Designing a minibinder against a Deinococcus DUF402 protein

The target is a DUF402 domain-containing protein from Deinococcus.

Target sequence: MKRKDGRYLQFFHGVQGMQRVVTLPEGWLVDVTFTHVPEPHAVTVHGVTVPTLAVGARWLTLVPTQGHAALLVILNGETPVFAYADVCAATGLGKDGIPWLDDLYLDVRATLSADWTPGVPEIIDADELDAALHSGEITPEQHGLALATAREVEHQLTHHTFPLLQAIQAFVSPAS

Starting binder sequence: GVEIFMDEENGVLWVNDDNIIWLNIKADEDGNFDEELVRRLLREGFGLSEEEVDEVIEEARRLIEEYLERLQ

Predicted complex (target, then binder):
């Protein structure tokens, strides 16, 4: 497994923007707005292509205090377009105030419609998880945890019951 | 408080407040950047007063100028 953290402005070459970390009941939210993106990116899920890294994109990553999935939601302007869950062994808050996670390779992704309804989810990178098990980088228990977590997230996205998605939606669009 | 520093390896200026909010700035070859945008982000995102924004912009220009001189 590999440690990731919420330093998104340092991760992508040549990007500029603003990042903040907000504490929520569910965990730590990393809220990034991109103001300059030299090389825009998009992703295709089940034949639907959505922008992911572009000027005006907003990346909202909720790193939970409990559980084994962190969630990235991408907005294009104010419109949700994409959800990407990282399966993780552990999460925390660094001494520098930046959330981190220990990535277990599996990810669950889906497009989002403008009303925050997920499209058909997709579990990806199972080959990386299997390779990590065979190399001894992860234990059989971690491998089983990752599969179980990804299937739970897939179920929750399919049924629109994923708590982290609901928390991010509430953060962006508080009820009035 | 607000800290400003140059990442010389990547040519990027960073502004941060207690590691909670970060903004990065990359100037062109002449030292120019979108000052109007940066001032808005400092005011609205960091919650800085106009005087504090002026101080950050002044320091940003100085650090960028020093960086570009070192590239010569």

Nothing here is measured in a laboratory: the structures are predicted, and each outcome is a computed judgment of the modelled interface.

The first mutant pairs p.Ile20Gly, in a binder loop, with p.Trp22Leu, in the third strand. The starting binder has no reliable placement, so neither old residue has assignable contacts. The modelled interface improves, and this becomes the running best. Gly20 and Leu22 form backbone-to-backbone hydrogen bonds with target Asp96 and Gln19 respectively, and Leu22 lies against target Arg7 and Gln19. Smaller side chains may let the backbones meet, though neither replacement can be credited alone.

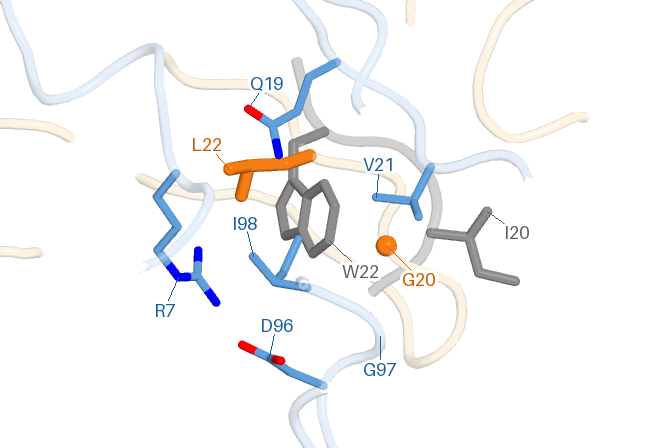
Replacements p.Ile20Gly and p.Trp22Leu, old side chains gray and new orange, with target residues including Arg7, Gln19 and Asp96 in blue. Here and below, any dashes link polar atoms that lie close in one sampled model; a bond that most other predictions lack is treated as absent in the text.

Next, p.Leu22Pro changes the strand leucine that touches target Arg7 and bonds to Gln19. This mutant is predicted to bind far worse. It cannot be placed with confidence, probably because proline lacks an amide hydrogen and distorts strands, making backbone pairing difficult.

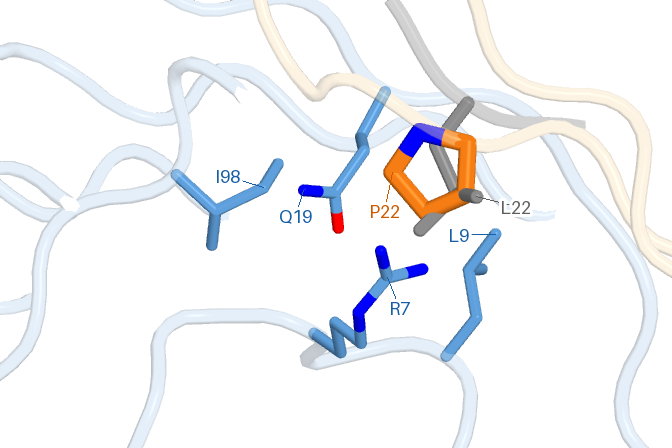
Replacement p.Leu22Pro laid onto the earlier design's pose, with target Arg7, Leu9, Gln19 and Ile98.

In the binder's first helix, p.Leu41Met alters a residue resting against target Met18. The modelled interface is essentially unchanged, and leucine stays. Methionine touches target Met18 and Thr35, while binder Asn24 loses contact with target Leu9. The position seems to tolerate a flexible hydrophobic chain of similar size.

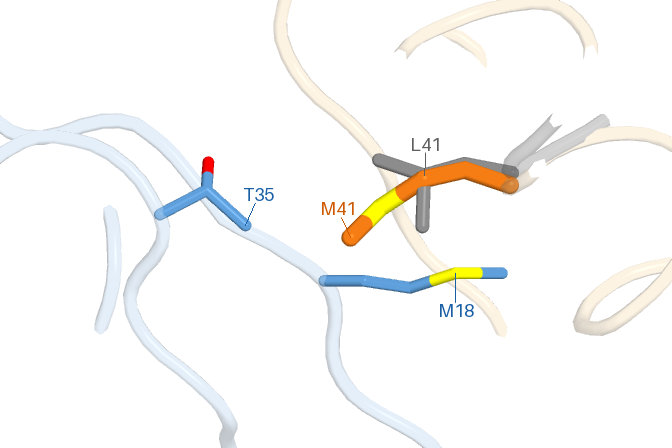
Replacement p.Leu41Met with target Met18 and Thr35.

The replacement p.Gly20Trp changes the loop glycine whose backbone bonds to target Asp96. By the score, the mutant is far inferior. No dependable arrangement emerges, suggesting that this loop needs either glycine's small size or its unusual range of backbone angles.

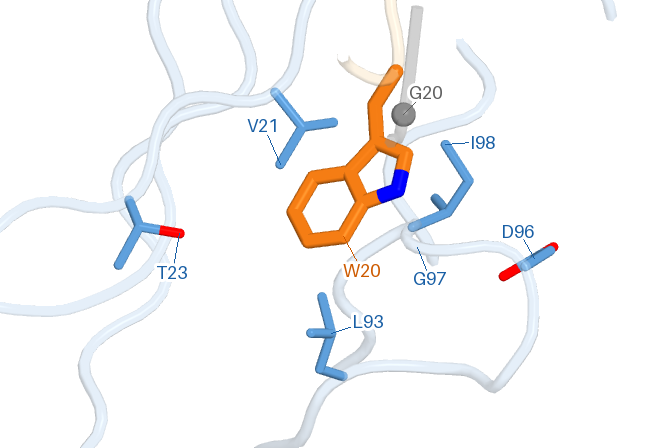
Replacement p.Gly20Trp with target Val21, Leu93, Asp96 and Gly97.

On the binder's second strand, p.Trp14Tyr exchanges the aromatic residue lying against target Leu9 and Gln10. The modelled interface deteriorates, so tryptophan is kept. The binder's placement becomes uncertain, perhaps because tyrosine's smaller ring covers this helical patch of the target less fully.

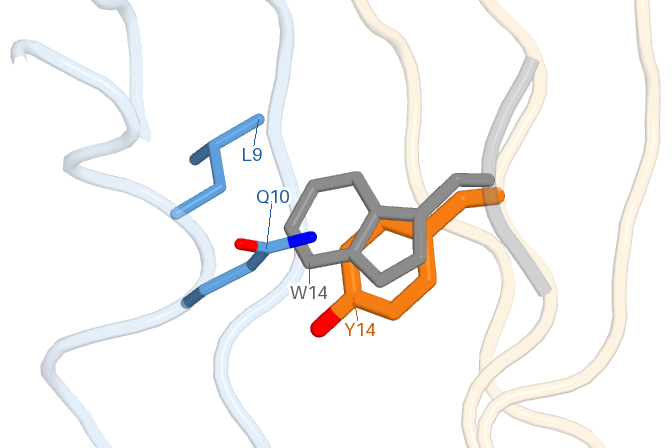
Replacement p.Trp14Tyr with target Leu9 and Gln10.

With p.Lys26Tyr, the change falls on a binder loop residue that touches target Gln16 and hydrogen-bonds to it through its own backbone. The mutant is predicted to bind better and becomes the running best. Tyr26 bonds to the backbone of target Gly14 and lies over Gly14 and Val15. A flat ring plausibly suits the exposed backbone around a glycine.

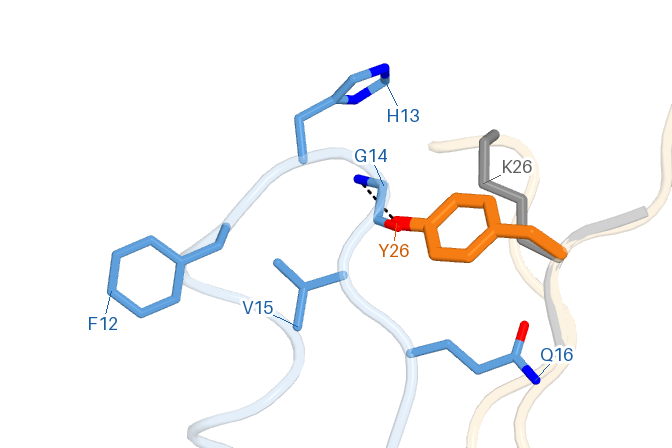
Replacement p.Lys26Tyr with target Gly14, Val15 and Gln16.

Back on the second strand, p.Leu13Ala shortens a binder residue with no persistent target contact. The result is inferior by the score, and leucine remains. Alanine makes no lasting contact either, so the contacts do not explain the loss. Leucine may support the binder's own fold.

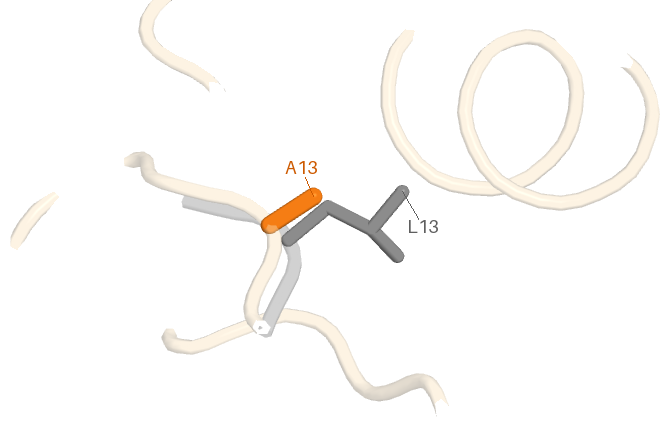
Replacement p.Leu13Ala, with no target residue near enough to draw.

The next mutant combines p.Gly20Glu and p.Ile21Glu in the binder loop. Gly20 bonds to target Asp96, while Ile21 only grazes target Met18, Gln19 and Arg20. The modelled interface deteriorates sharply, and both are discarded. The binder has no settled position. Losing glycine or bringing negative charge near target Asp96 could be responsible, but the two replacements are not separated.

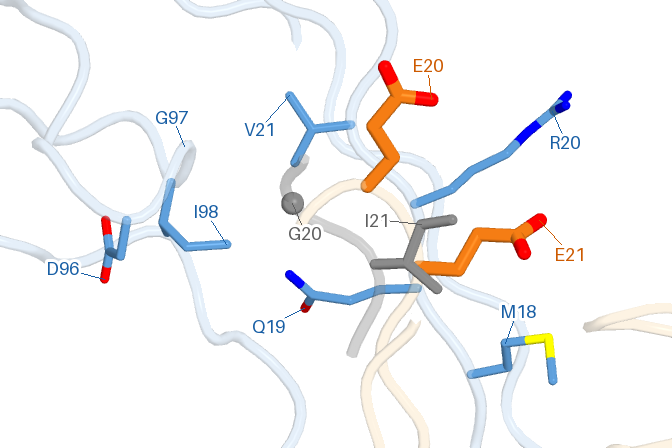
Replacements p.Gly20Glu and p.Ile21Glu with target Met18, Gln19, Arg20 and Asp96.

In the third strand, p.Leu23Met changes a binder residue that just brushes target Gly17. This mutant is superior by the score and is carried forward. Met23 settles against target Met18, presumably because its longer, unbranched chain reaches a hydrophobic partner that leucine misses.

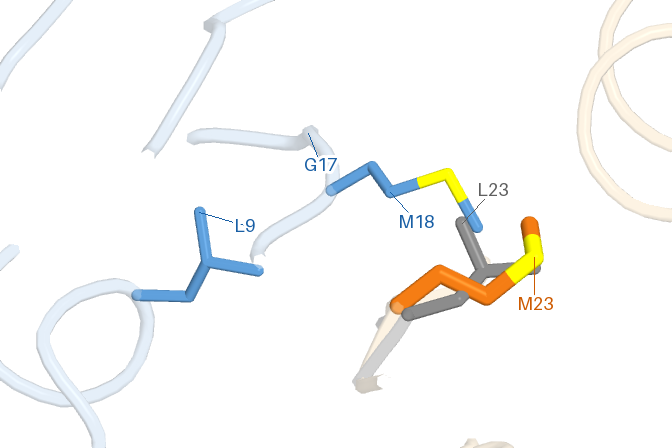
Replacement p.Leu23Met with target Leu9, Gly17 and Met18.

Two binder loops change together in p.Gly20Trp and p.Tyr26Leu. In the running best, Gly20 bonds to target Asp96 and Tyr26 now rests against target Gln16. The pair is predicted to bind far worse and is dropped. Trp20 trades the Asp96 bond for a backbone bond with target Val21 and touches Val21, Leu93 and Gly97. Leu26 contacts target Gly14 and Gln16, with a backbone bond to the latter. More contacts evidently need not mean a better interface. Given its earlier result alone, tryptophan is the likelier cause, while leucine's share is unknown.

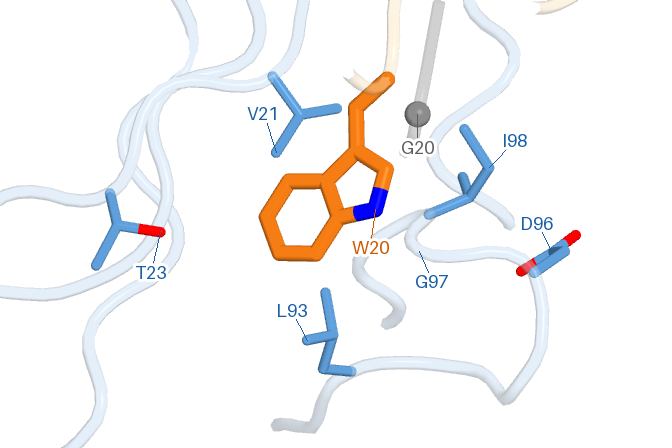
Replacement p.Gly20Trp with target Val21, Leu93, Asp96 and Gly97.

The replacement p.Met23Ser puts a small polar residue where the binder's third strand meets target Met18. The modelled interface deteriorates greatly, so methionine stays. Ser23 still touches target Met18 and bonds to the backbone of Gly17. Binder Asn10, Trp14 and Gly20 gain contacts, while binder Leu37 loses target Thr35. These gains apparently cannot make up for a substantial hydrophobic side chain.

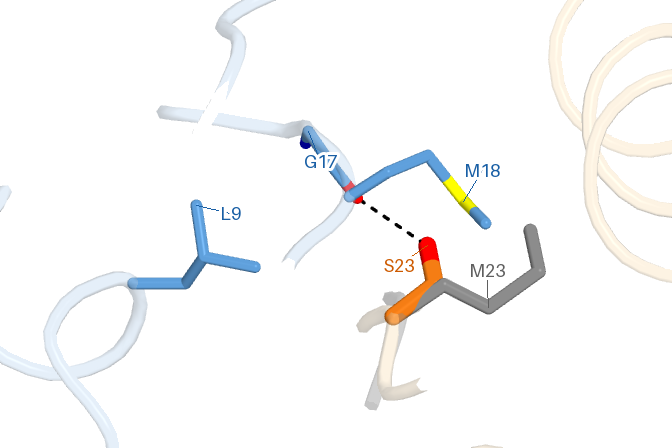
Replacement p.Met23Ser with target Leu9, Gly17 and Met18.

Another mutant joins p.Ile21Asn in the loop to p.Glu44Trp in the first helix. Ile21 skims target Met18, Gln19 and Arg20, and Glu44 has no consistent target partner. Predicted to bind better, it becomes the running best. Asn21 lies against target Arg20 and bonds to the backbone of Val21, while Trp44 covers target Met18, Arg20 and Asp31. Binder Gly20 gains a bond to target Gln19, and binder Leu22 loses target Arg7. Both the amide's hydrogen bond and the broad ring could help, and their effects cannot be separated here.

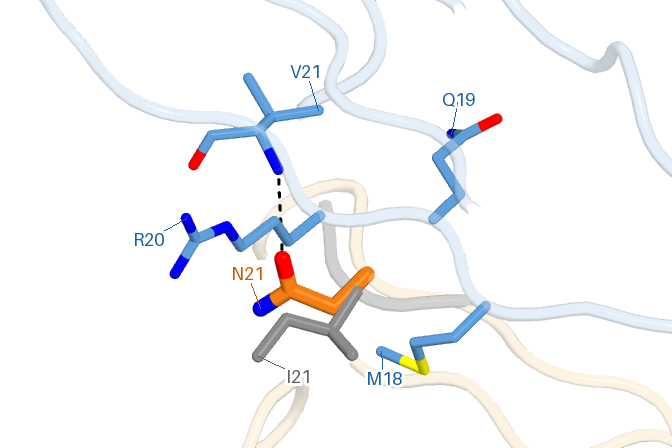
Replacement p.Ile21Asn with target Met18, Gln19, Arg20 and Val21.

Further along that helix, p.Phe46Met changes a binder residue in contact with target Met18. The modelled interface improves, and the running best takes on the methionine. Met46 touches the same partner. Binder Leu22 gains target Leu9, while binder Asn24 loses its backbone-to-backbone bond with target Gly17. A flexible chain may fit around target Met18 more easily than a rigid ring, although the contacts give no clear explanation.

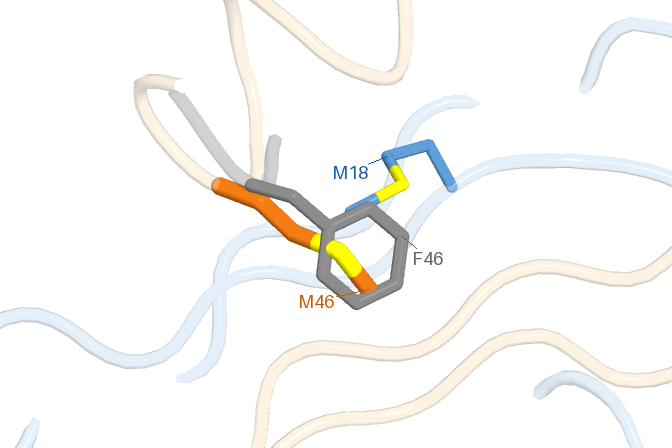
Replacement p.Phe46Met with target Met18.

The pair p.Asn21Arg and p.Leu41Phe alters the loop residue that engages target Arg20 and Val21, and the helix residue beside target Met18. It proves far inferior by the score and is set aside. Arg21 still touches target Arg20 but lacks the Val21 bond, and Phe41 still touches target Met18. Among other shifts, binder Gly20 loses its bond to target Gln19, and binder Trp44 parts from target Met18. Repulsion between the arginines and crowding by the ring are both plausible.

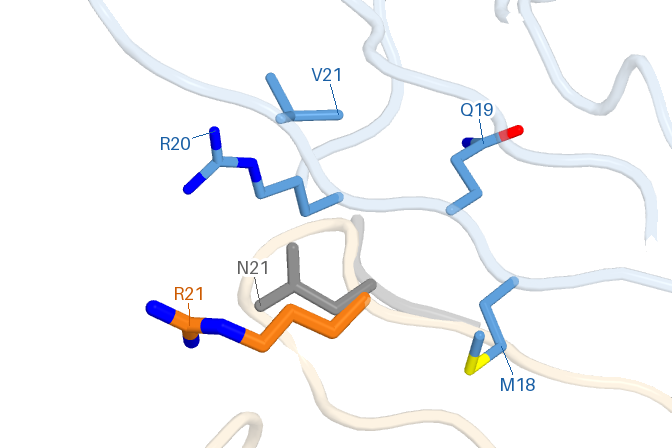
Replacement p.Asn21Arg with target Met18, Gln19, Arg20 and Val21.

Then p.Leu41Phe comes alone, again changing the leucine against target Met18. The modelled interface deteriorates, though less than with the pair, and leucine is retained. Phe41 touches target Met18 and Gln19, but binder Trp44 loses target Met18 and Asp31, and binder Leu37 shifts from target Thr35 to Met18. The ring seems to displace its neighbours. The milder loss suggests that Arg21 carries its own cost in the preceding mutant.

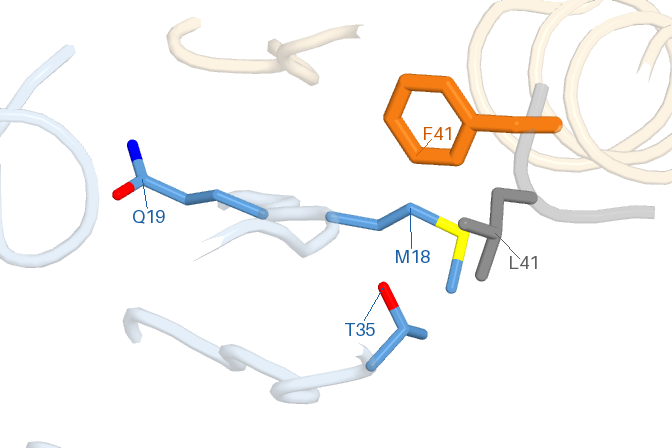
Replacement p.Leu41Phe with target Met18, Gln19 and Thr35.

On the third strand, p.Asn24Phe changes a binder residue that hydrogen-bonds to the backbone of target Val15 and Gly17 and lies against Gln16. This mutant is predicted to bind much worse and is not kept. Phe24 contacts target Leu9 and Gln10 and has a backbone bond with Gly17, while binder Trp14 loses target Leu9 and binder Leu22 loses its packing against target Gln19. The ring cannot supply asparagine's side-chain hydrogen bonds and probably competes with Trp14 for space.

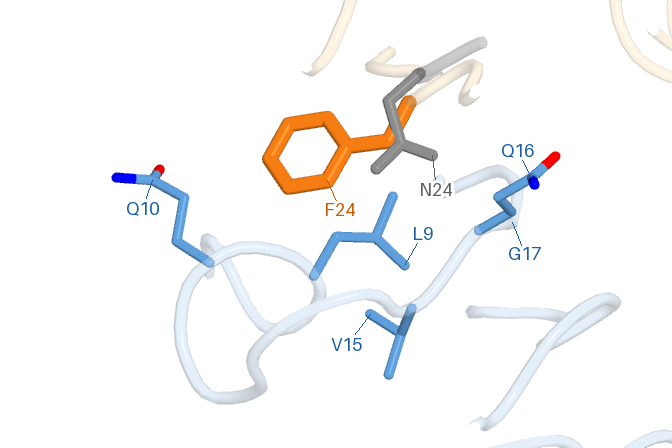
Replacement p.Asn24Phe with target Leu9, Gln10, Val15, Gln16 and Gly17.

In the first helix, p.Gly45Ile accompanies p.Met46Tyr. Binder Gly45 makes only glancing contact with target Met18 and Arg20, and Met46 leans on target Met18. The modelled interface deteriorates markedly, leaving the running best unchanged. Ile45 touches target Met18, but Tyr46 has no stable target contact, and binder Tyr26, Leu37 and Trp44 each lose contacts. Added bulk may shift the helix, though neither replacement can be singled out.

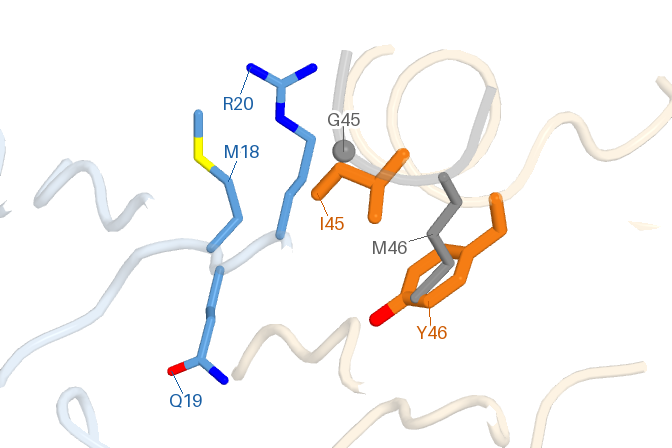
Replacements p.Gly45Ile and p.Met46Tyr with target Met18, Gln19 and Arg20.

The replacement p.Asn24Tyr returns to the binder asparagine that bonds to target Val15 and Gly17. The score rates this mutant far inferior, and asparagine stays. No trustworthy placement is found. As with phenylalanine, a large ring seems a poor substitute for a compact amide, even when it carries a hydroxyl.

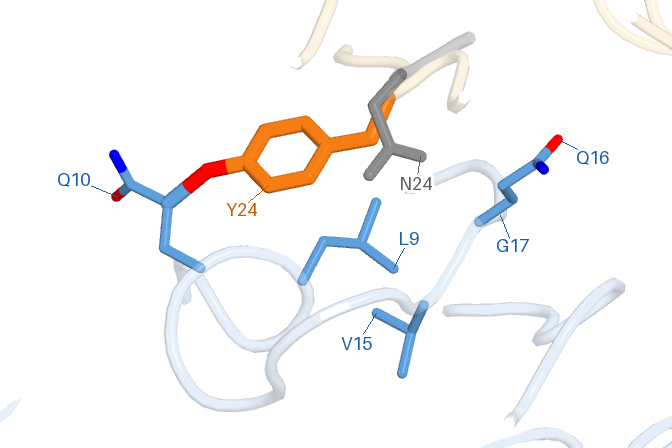
Replacement p.Asn24Tyr with target Leu9, Gln10, Val15, Gln16 and Gly17.

The overall best design carries p.Ile20Gly, p.Ile21Asn, p.Trp22Leu, p.Leu23Met, p.Lys26Tyr, p.Glu44Trp and p.Phe46Met. It is predicted to bind far better than the start, with a confidently modelled interface.

Final binder sequence: GVEIFMDEENGVLWVNDDNGNLMNIYADEDGNFDEELVRRLLRWGMGLSEEEVDEVIEEARRLIEEYLERLQ

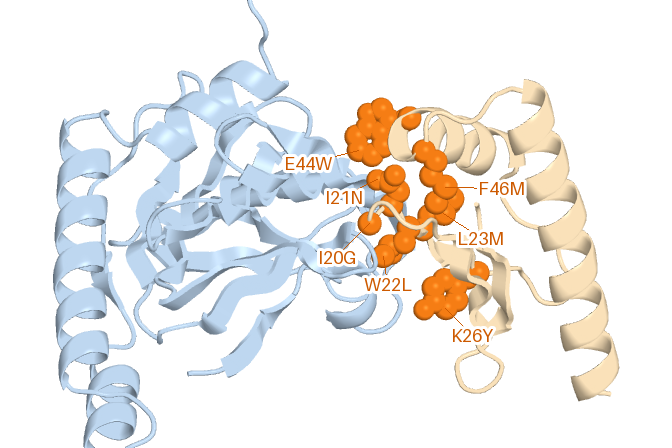
The whole final complex, target pale blue and binder pale orange, with side chains that differ from the start as orange spheres.

The predictions favor a binder whose third strand and flanking loops run closely along target Gly14 to Val21, making hydrogen bonds to the backbone. On the binder, they favor glycine at 20 beside target Asp96, leucine at 22 pairing with target Gln19, and compact amides at 21 and 24. Aromatic residues suit binder position 14, where tryptophan covers target Leu9 and Gln10, and position 26, where tyrosine meets target Gly14 and Gln16.

They also favor a hydrophobic cluster around target Met18, built from binder Met23, Met46, Trp44 and leucine or methionine at 41, with binder Leu37 against target Thr35 nearby. The support for Trp44 comes only from a paired replacement. Binder Leu13 is worth keeping despite its lack of lasting target contact.

The binder changes to avoid, by these predictions, are bulk at 20, proline at 22, a small polar residue at 23, and aromatic rings at 24 or 41. Methionine is preferred to a ring at 46, and paired replacements give more tentative warnings against charge at 20 and 21 and bulk at 45.